Biochemist: The target is a bacterial DUF4280 domain-containing protein, and the site is a patch of its loops.

The target sequence is MPAPLIVSGATLACSMGSAPGALTIPPDEQVTIAGAAAATVANTAAVTNVPSFGLCRSLGNPEVSSATSAAQGVLTPQPCLPKIVGPWLPGTAAVLIGRIPAVSQTCTCACAYGGMVSVSRPGQEGVLG

The starting design, a 69-residue minibinder, is QSFRERFERLKPRYLERAQAEYLGVELVSLYWDVDEDGRPYLYGTIKVKDINGNDAKLQVAYYVEELEQ

Computed backbone of the complex, before any changes:
């Protein structure tokens, strides 16, 4: 099922995070929607593309597991610094940016610490992919 | 048939396919390419209107086998 393409300024969420964050895509003339740059499945760089999601509560995060152990097993969230593994999946069937598939609202990417990053708001609703 | 003849016959099929999905389609460029598995596709740059009337420029690929079905 086609879904809205995501653009710079999209709202993202992590399943292990405490707050949403904004996707950032550098300006680009190849694929633009109402003046905003569209994301590719390769746009997974921490800080550059994918924001901090506030505090991480995943025990797969070594900072969280260490802090929780020091707190005698009481879960102790730590600042999120995402470590994205692999591309956004699945990518659009047909829309490309420099021959790299674009990202739609239904795509997710995974954080090595166990979080799933998803799109809560795509940044535009008028173009599907 | 020659590659050029096949490409020219597929161009209207590409446009028809794009017009089924997008509004106000204007074809800017169209190229033949192959993916990592050797499957051919047509790779186009199109200007479209979104549902709100805003301009969008997209790059859209359709596999040749889908256009020829």
């Amino acid at each position: 099922m086609p879904a809205p393409l995501i653009v710079s300024g999209a709202t993202l969420a992590c399943s292990m995070g405490s707050a949403p964050g904004a996707l950032t895509i550098p300006p680009d003339e190849q694929v633009t929607i109402a003046g905003a740059a569209a994301a590719t499945v390769a746009n997974t760089a921490a800080v550059t593309n994918v924001p901090s999601f506030g505090l991480c509560r995943s025990l797969g995060n070594p900072e969280v597991s260490s802090a929780t152990s020091a707190a005698q097993g009481v879960l102790t969230p730590q600042p999120c610094l995402p470590k994205i593994v692999g591309p956004w999946l699945p990518g659009t069937a047909a829309v490309l940016i420099g021959r790299i598939p674009a990202v739609s609202q239904t795509c997710t990417c995974a954080c090595a610490y166990g979080g799933m990053v998803s799109v809560s708001r795509p940044g535009q609703e008028g173009v599907l992919g | 048939q020659s590659f050029r003849e096949r490409f020219e016959r597929l161009k209207p099929r590409y446009l028809e396919r794009a017009q089924a999905e997008y509004l106000g389609v204007e074809l800017v460029s169209l190229y033949w390419d192959v993916d990592e598995d050797g499957r051919p596709y047509l790779y186009g740059t199109i200007k479209v209107k979104d549902i709100n009337g805003n301009d969008a420029k997209l790059q859209v690929a359709y596999y040749v086998e889908e256009l020829e079905q």

How do they meet?

Structural biologist: Every structure and binding effect we discuss is predicted by computation, with none measured at the bench. The binder's third strand runs along target residues Glu29 to Ala34 and forms backbone hydrogen bonds with target Ala94 and Leu96. Binder Asp33 and Tyr43 engage target Arg99, while binder Asp50, Leu58 and Tyr22 reach the target's tail, Gly126 to Leu128.

Biochemist: Let's compare each variant with the best binder so far, the working design. What does Lys57→Leu do?

Structural biologist: It comes out behind in the prediction. Lys57, on the binder's third strand, touches target Gln30 and hydrogen-bonds to the backbone of target Glu29 and Thr32. Leucine leaves the binder without a reliable placement, perhaps because it suits these polar neighbours poorly. Lysine stays.

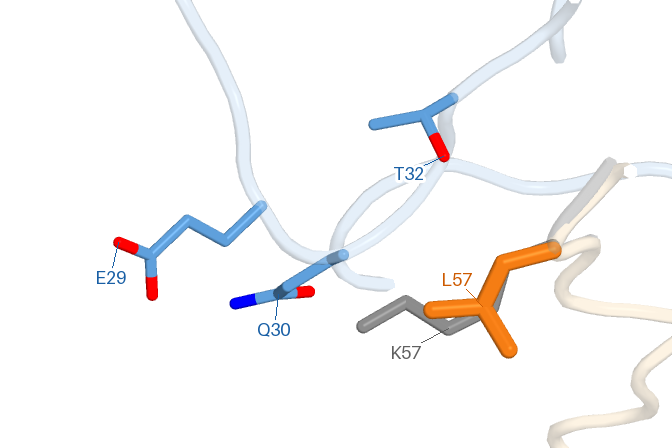
Lys57→Leu beside target Glu29, Gln30 and Thr32, with the old side chain gray, the new one orange and target residues blue. The close-ups each come from a single predicted structure, whose polar contacts are dashed; the text counts only contacts that most of the models share.

Biochemist: And next door, Ala56→Glu?

Structural biologist: That is predicted to strengthen binding. Alanine touches only target Ile33. Glutamate keeps that contact, reaches target Val127 and hydrogen-bonds to the backbone of target Ala34. The added reach apparently outweighs the loss of hydrogen bonds from binder Tyr43, Asp55 and Lys57 to target Arg99, Ala34 and Glu29, respectively. This becomes the working design.

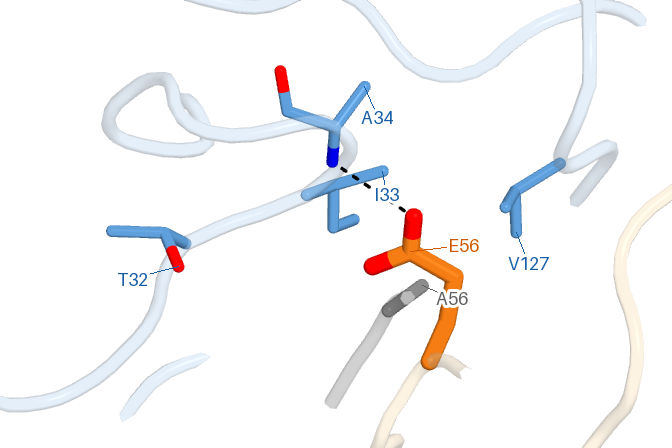
Ala56→Glu with target Thr32, Ile33, Ala34 and Val127.

Biochemist: What about Glu56→Val with Gln69→Asp?

Structural biologist: The pair falls far behind in the prediction, with no convincing bound arrangement. Valine is short and nonpolar, so it probably cannot replace glutamate between target Ala34 and Val127. Gln69, at the binder's end, has no lasting target contact, but its mutation may still contribute.

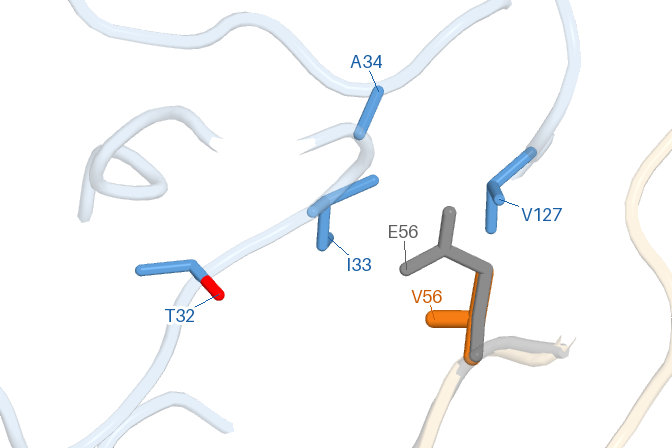
Glu56→Val, overlaid on the earlier complex, near target Ile33, Ala34 and Val127.

Biochemist: How does Val60→Ala fare?

Structural biologist: Predicted binding weakens sharply. The valine, on the third strand, rests against target Ala94, and with alanine the binder's position is uncertain. Losing the branched side chain plausibly loosens the interface or the strand itself.

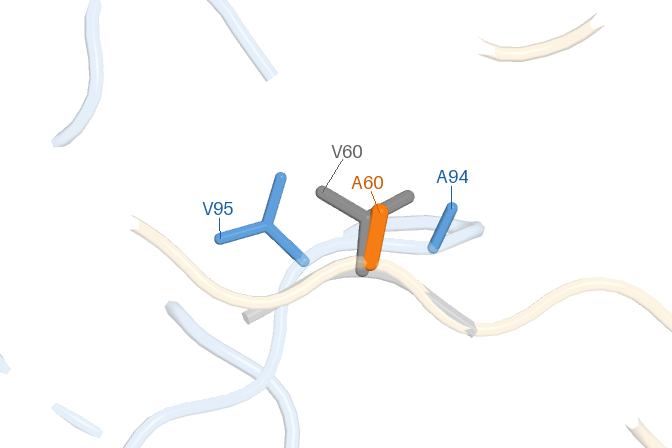
Val60→Ala, overlaid on the earlier complex, beside target Ala94 and Val95.

Biochemist: And Asp33→Ala together with Ala61→Gln?

Structural biologist: That variant comes out far behind in the prediction and has no dependable fit. On the first strand, alanine cannot keep Asp33's salt bridge to target Arg99. Binder Ala61 pairs its backbone with target Ala94 and lies against target Leu96, where glutamine might be crowded. Either mutation could be responsible.

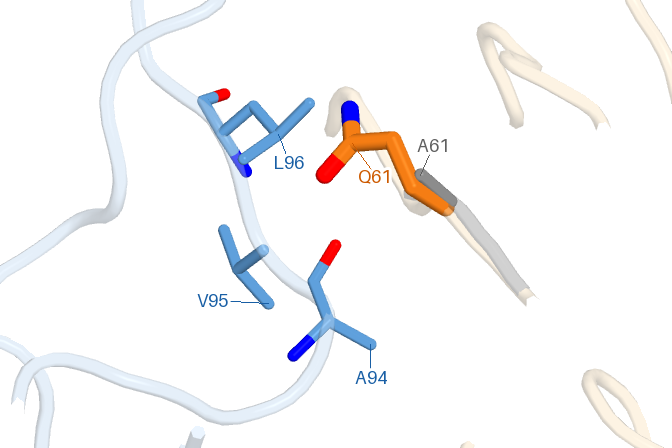
Ala61→Gln, overlaid on the earlier complex, with target Ala94, Val95 and Leu96.

Biochemist: What happens with Glu56→Tyr?

Structural biologist: It is predicted to weaken binding greatly, and no clear binding mode emerges. A rigid ring may be unable to lie along target Ile33 and Val127 while hydrogen-bonding to target Ala34, as flexible glutamate does.

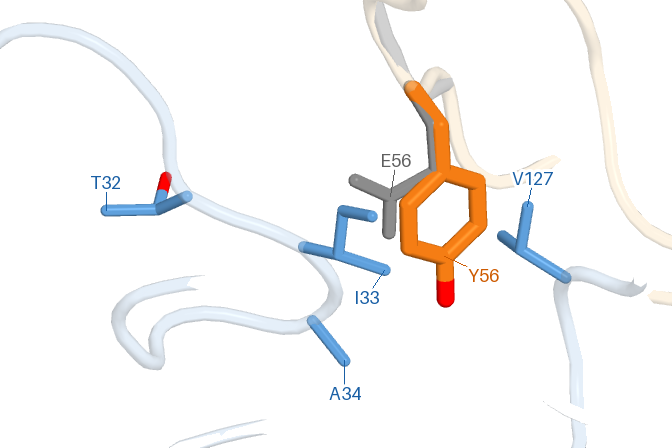
Glu56→Tyr, overlaid on the earlier complex, near target Ile33, Ala34 and Val127.

Biochemist: How about Tyr43→Asp and Asp50→Leu, on the second strand?

Structural biologist: Together they land far behind in the prediction, leaving the complex poorly defined. The tyrosine lies against target Leu96 and Arg99, and aspartate offers much less surface for that. Binder Asp50 touches target Gly126, and leucine changes both bulk and charge there. Their effects cannot be separated.

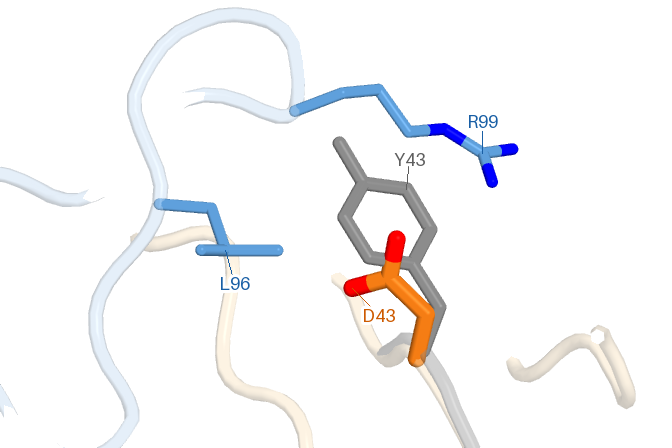
Tyr43→Asp, overlaid on the earlier complex, beside target Leu96 and Arg99.

Biochemist: And Asp50→Asn with Ile51→Glu?

Structural biologist: Binding is predicted to be much weaker, with no trustworthy placement. Both original residues touch target Gly126, and Ile51, in a binder loop, also shares a backbone hydrogen bond with it. Moving the negative charge along by one residue, at the cost of a hydrophobic side chain, may unsettle that loop.

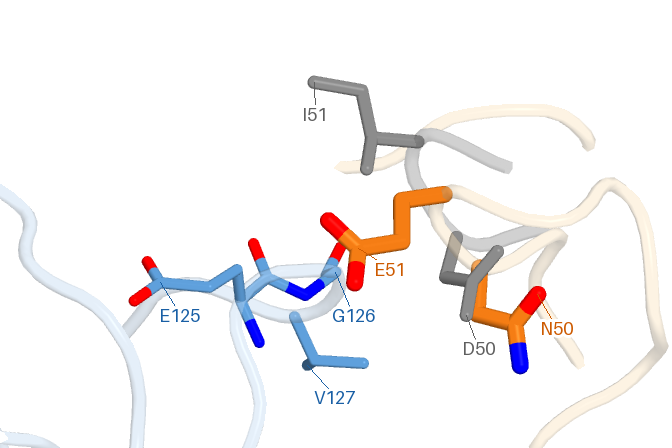
Asp50→Asn and Ile51→Glu, overlaid on the earlier complex, with target Glu125, Gly126 and Val127.

Biochemist: What does Ile51→Lys do alone?

Structural biologist: It too comes out far behind in the prediction, without a settled fit. Since variants with either charge here fare badly, I infer that the contact with target Gly126 favors a nonpolar side chain.

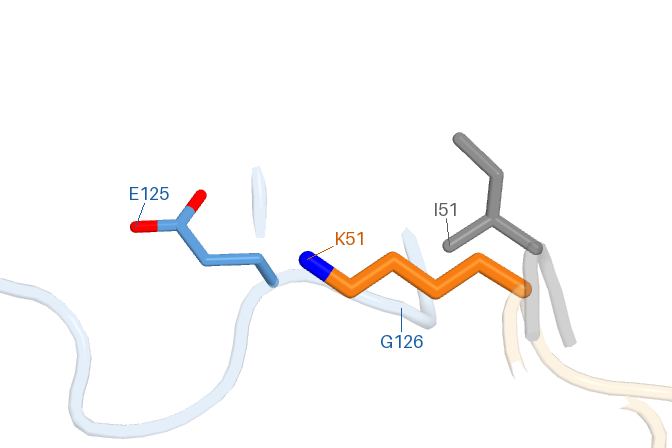
Ile51→Lys, overlaid on the earlier complex, beside target Glu125 and Gly126.

Biochemist: What about Ile51→Phe plus Glu56→Asp?

Structural biologist: They are predicted to weaken binding severely, and the new contacts are uncertain. Aspartate keeps the charge but may be too short to span target Ala34 and Val127. Phenylalanine stays hydrophobic but could be too bulky beside target Gly126.

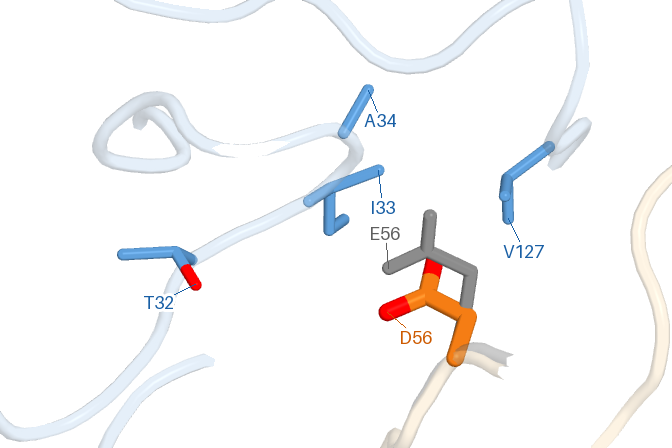
Glu56→Asp, overlaid on the earlier complex, near target Ile33, Ala34 and Val127.

Biochemist: And Val48→Phe with Gln59→Asn?

Structural biologist: This variant comes out ahead in the prediction. On the second strand, valine makes no lasting target contact, whereas phenylalanine reaches target Val127. Asparagine keeps glutamine's backbone pairing with target Leu96 but loses its hydrogen bond to target Gly98. Elsewhere, binder Ile51 gains contact with target Leu128, and binder Leu58 with target Leu5 and Val95. Broader hydrophobic packing may explain the gain, though neither mutation is isolated. Both join Glu56 in the working design.

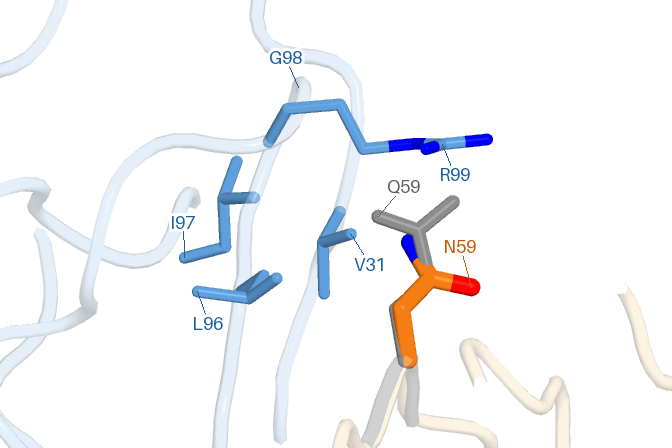
Gln59→Asn with target Val31 and Leu96 to Arg99.

Biochemist: What happens if Glu56→Ala restores the starting residue there?

Structural biologist: The prediction puts it far behind, with no assured placement. Alanine presumably cannot replace glutamate's reach to target Val127 or its bond to target Ala34. That agrees with the earlier comparison of these residues, so glutamate stays.

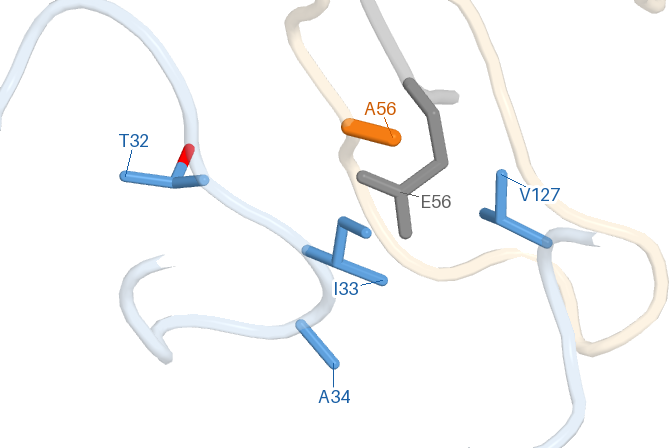
Glu56→Ala with target Thr32, Ile33, Ala34 and Val127.

Biochemist: And Ile51→Gln combined with Glu56→Tyr?

Structural biologist: Predicted binding drops steeply, and the bound arrangement is unclear. Glutamine puts a polar group where isoleucine meets target Gly126 and Leu128. Tyrosine alone is already unfavorable in the previous working design, so this says little about glutamine itself.

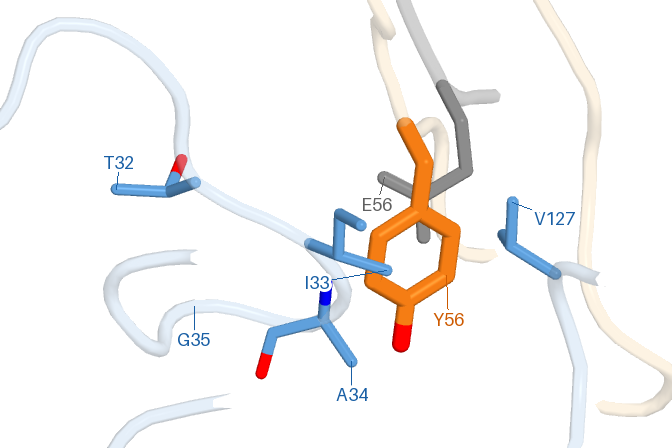
Glu56→Tyr, overlaid on the earlier complex, near target Thr32 to Gly35 and Val127.

Biochemist: How do Ile51→Leu and Asn59→Glu fare?

Structural biologist: They are predicted to strengthen binding, and both enter the working design. Leucine preserves isoleucine's contacts with target Gly126 and Leu128. Glutamate keeps the backbone pairing with target Leu96, adds packing against target Leu96 and Ile97, and hydrogen-bonds to the backbone of target Gly98 and Arg99. Carboxylates suit the exposed backbone NH groups of a turn, which is a plausible explanation, although leucine may contribute. Meanwhile, binder Glu56 loses touch with target Ile33, and binder Leu58 with target Leu5.

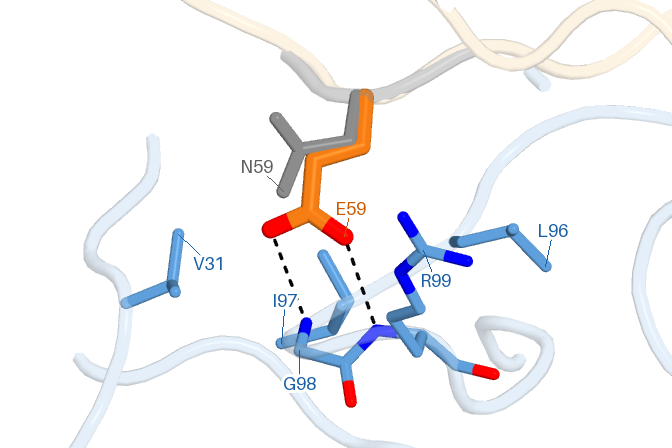
Asn59→Glu with target Val31 and Leu96 to Arg99.

Biochemist: What does Tyr43→Gln do?

Structural biologist: It comes out far behind in the prediction. Glutamine still touches target Leu96 but no longer target Arg99, and binder Glu59 loses its hydrogen bonds to target Gly98 and Arg99. This suggests that the ring helps hold the target's turn and the glutamate together.

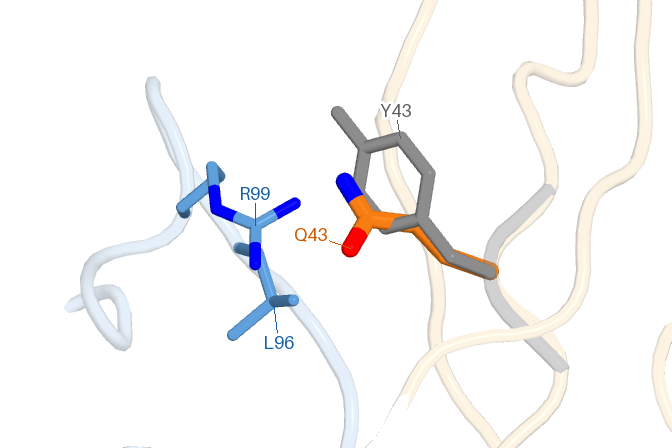
Tyr43→Gln beside target Leu96 and Arg99.

Biochemist: And Asp50→Glu with Glu59→Asp?

Structural biologist: That exchange is predicted to weaken binding greatly, leaving no reliable fit. Both charges are conserved, so geometry probably matters. Aspartate may fall short of the backbone at target Gly98 and Arg99, while glutamate may crowd the spot where binder Asp50 meets target Gly126 and Val127.

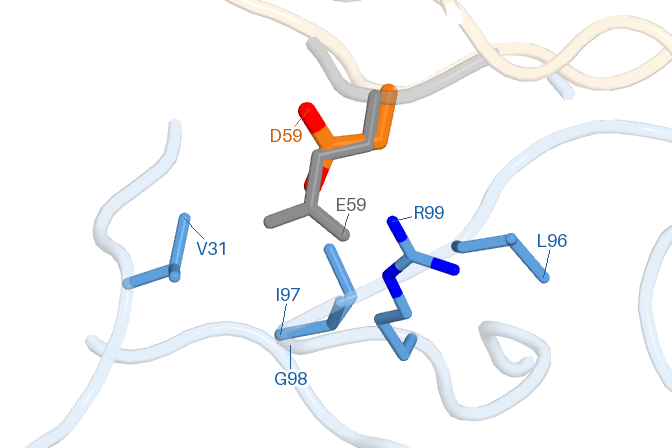
Glu59→Asp, overlaid on the earlier complex, with target Val31 and Leu96 to Arg99.

Biochemist: What about Gln19→Asp and Tyr62→Phe?

Structural biologist: The variant trails far behind in the prediction. Position 19, in the binder's first helix, has no persistent target contact before or after, and phenylalanine touches target Ala94 just as tyrosine does. The binder shifts on the target, but these contacts don't explain the loss.

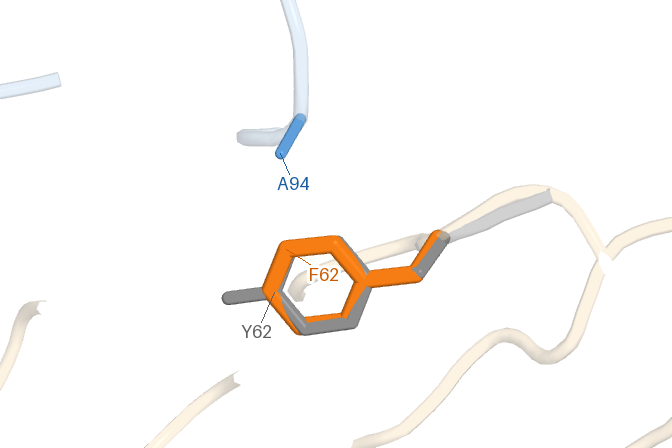
Tyr62→Phe beside target Ala94.

Biochemist: And Glu59→Gln with Tyr62→Glu?

Structural biologist: Much weaker binding is predicted. Glutamine retains hydrogen bonds with target Leu96 and Gly98, but loses the bond to target Arg99 and the packing against target Leu96 and Ile97. Glutamate at binder position 62 only grazes target Ala94, where tyrosine sits against it. Both losses may matter, and neither mutation is kept.

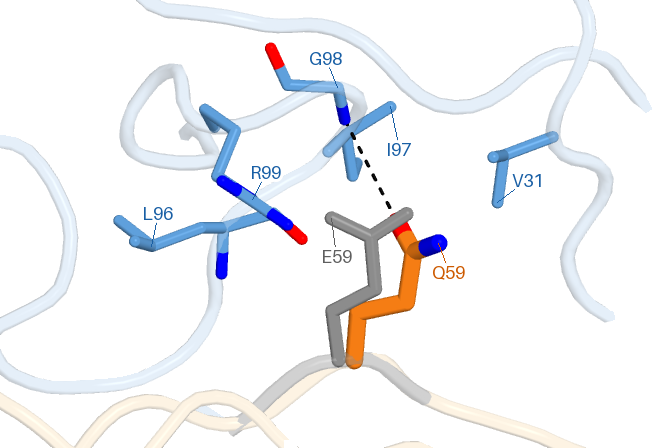
Glu59→Gln with target Val31 and Leu96 to Arg99.

Biochemist: Which design is best overall?

Structural biologist: The one carrying Val48→Phe, Ile51→Leu, Ala56→Glu and Gln59→Glu. It comes out far ahead of the start in the prediction, and its interface is modelled with confidence.

Its sequence is QSFRERFERLKPRYLERAQAEYLGVELVSLYWDVDEDGRPYLYGTIKFKDLNGNDEKLEVAYYVEELEQ

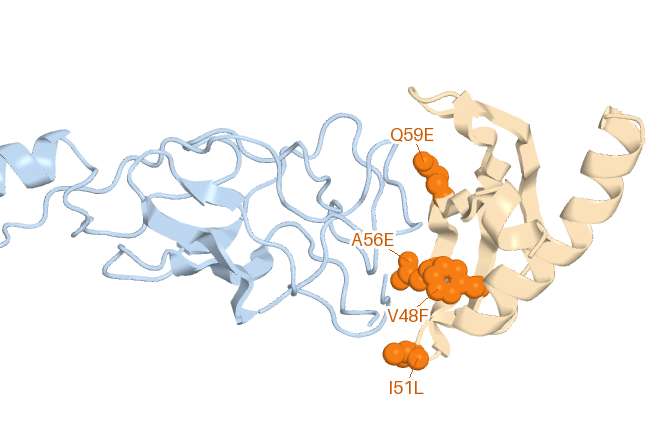
The whole final complex, with the target pale blue, the binder pale orange and side chains that differ from the start as orange spheres.

Biochemist: So what does this target want from a binder?

Structural biologist: The predictions favor a strand whose backbone pairs with target Ala94 and Leu96, with glutamates at binder positions 56 and 59 reaching the target's backbone at Ala34 and at Gly98 and Arg99, respectively. The case for Glu56 is firmer, because position 59 never changes alone. Around target Arg99, they favor the ring of binder Tyr43, and the best design retains the salt bridge from binder Asp33.

They also favor hydrophobic cover: binder Phe48, Leu51 and Leu58 against the target's tail, and binder Val60 and Tyr62 against target Ala94. Binder Asp50 and the small Ala61 look worth keeping, though that evidence comes from paired mutations.

In the binder, the predictions argue against shortening either glutamate, putting tyrosine at 56, charging 51, removing the ring at 43, trimming Val60 or swapping Lys57 for leucine. Keeping a charge appears insufficient unless the side chain also has the length and shape to meet its partner.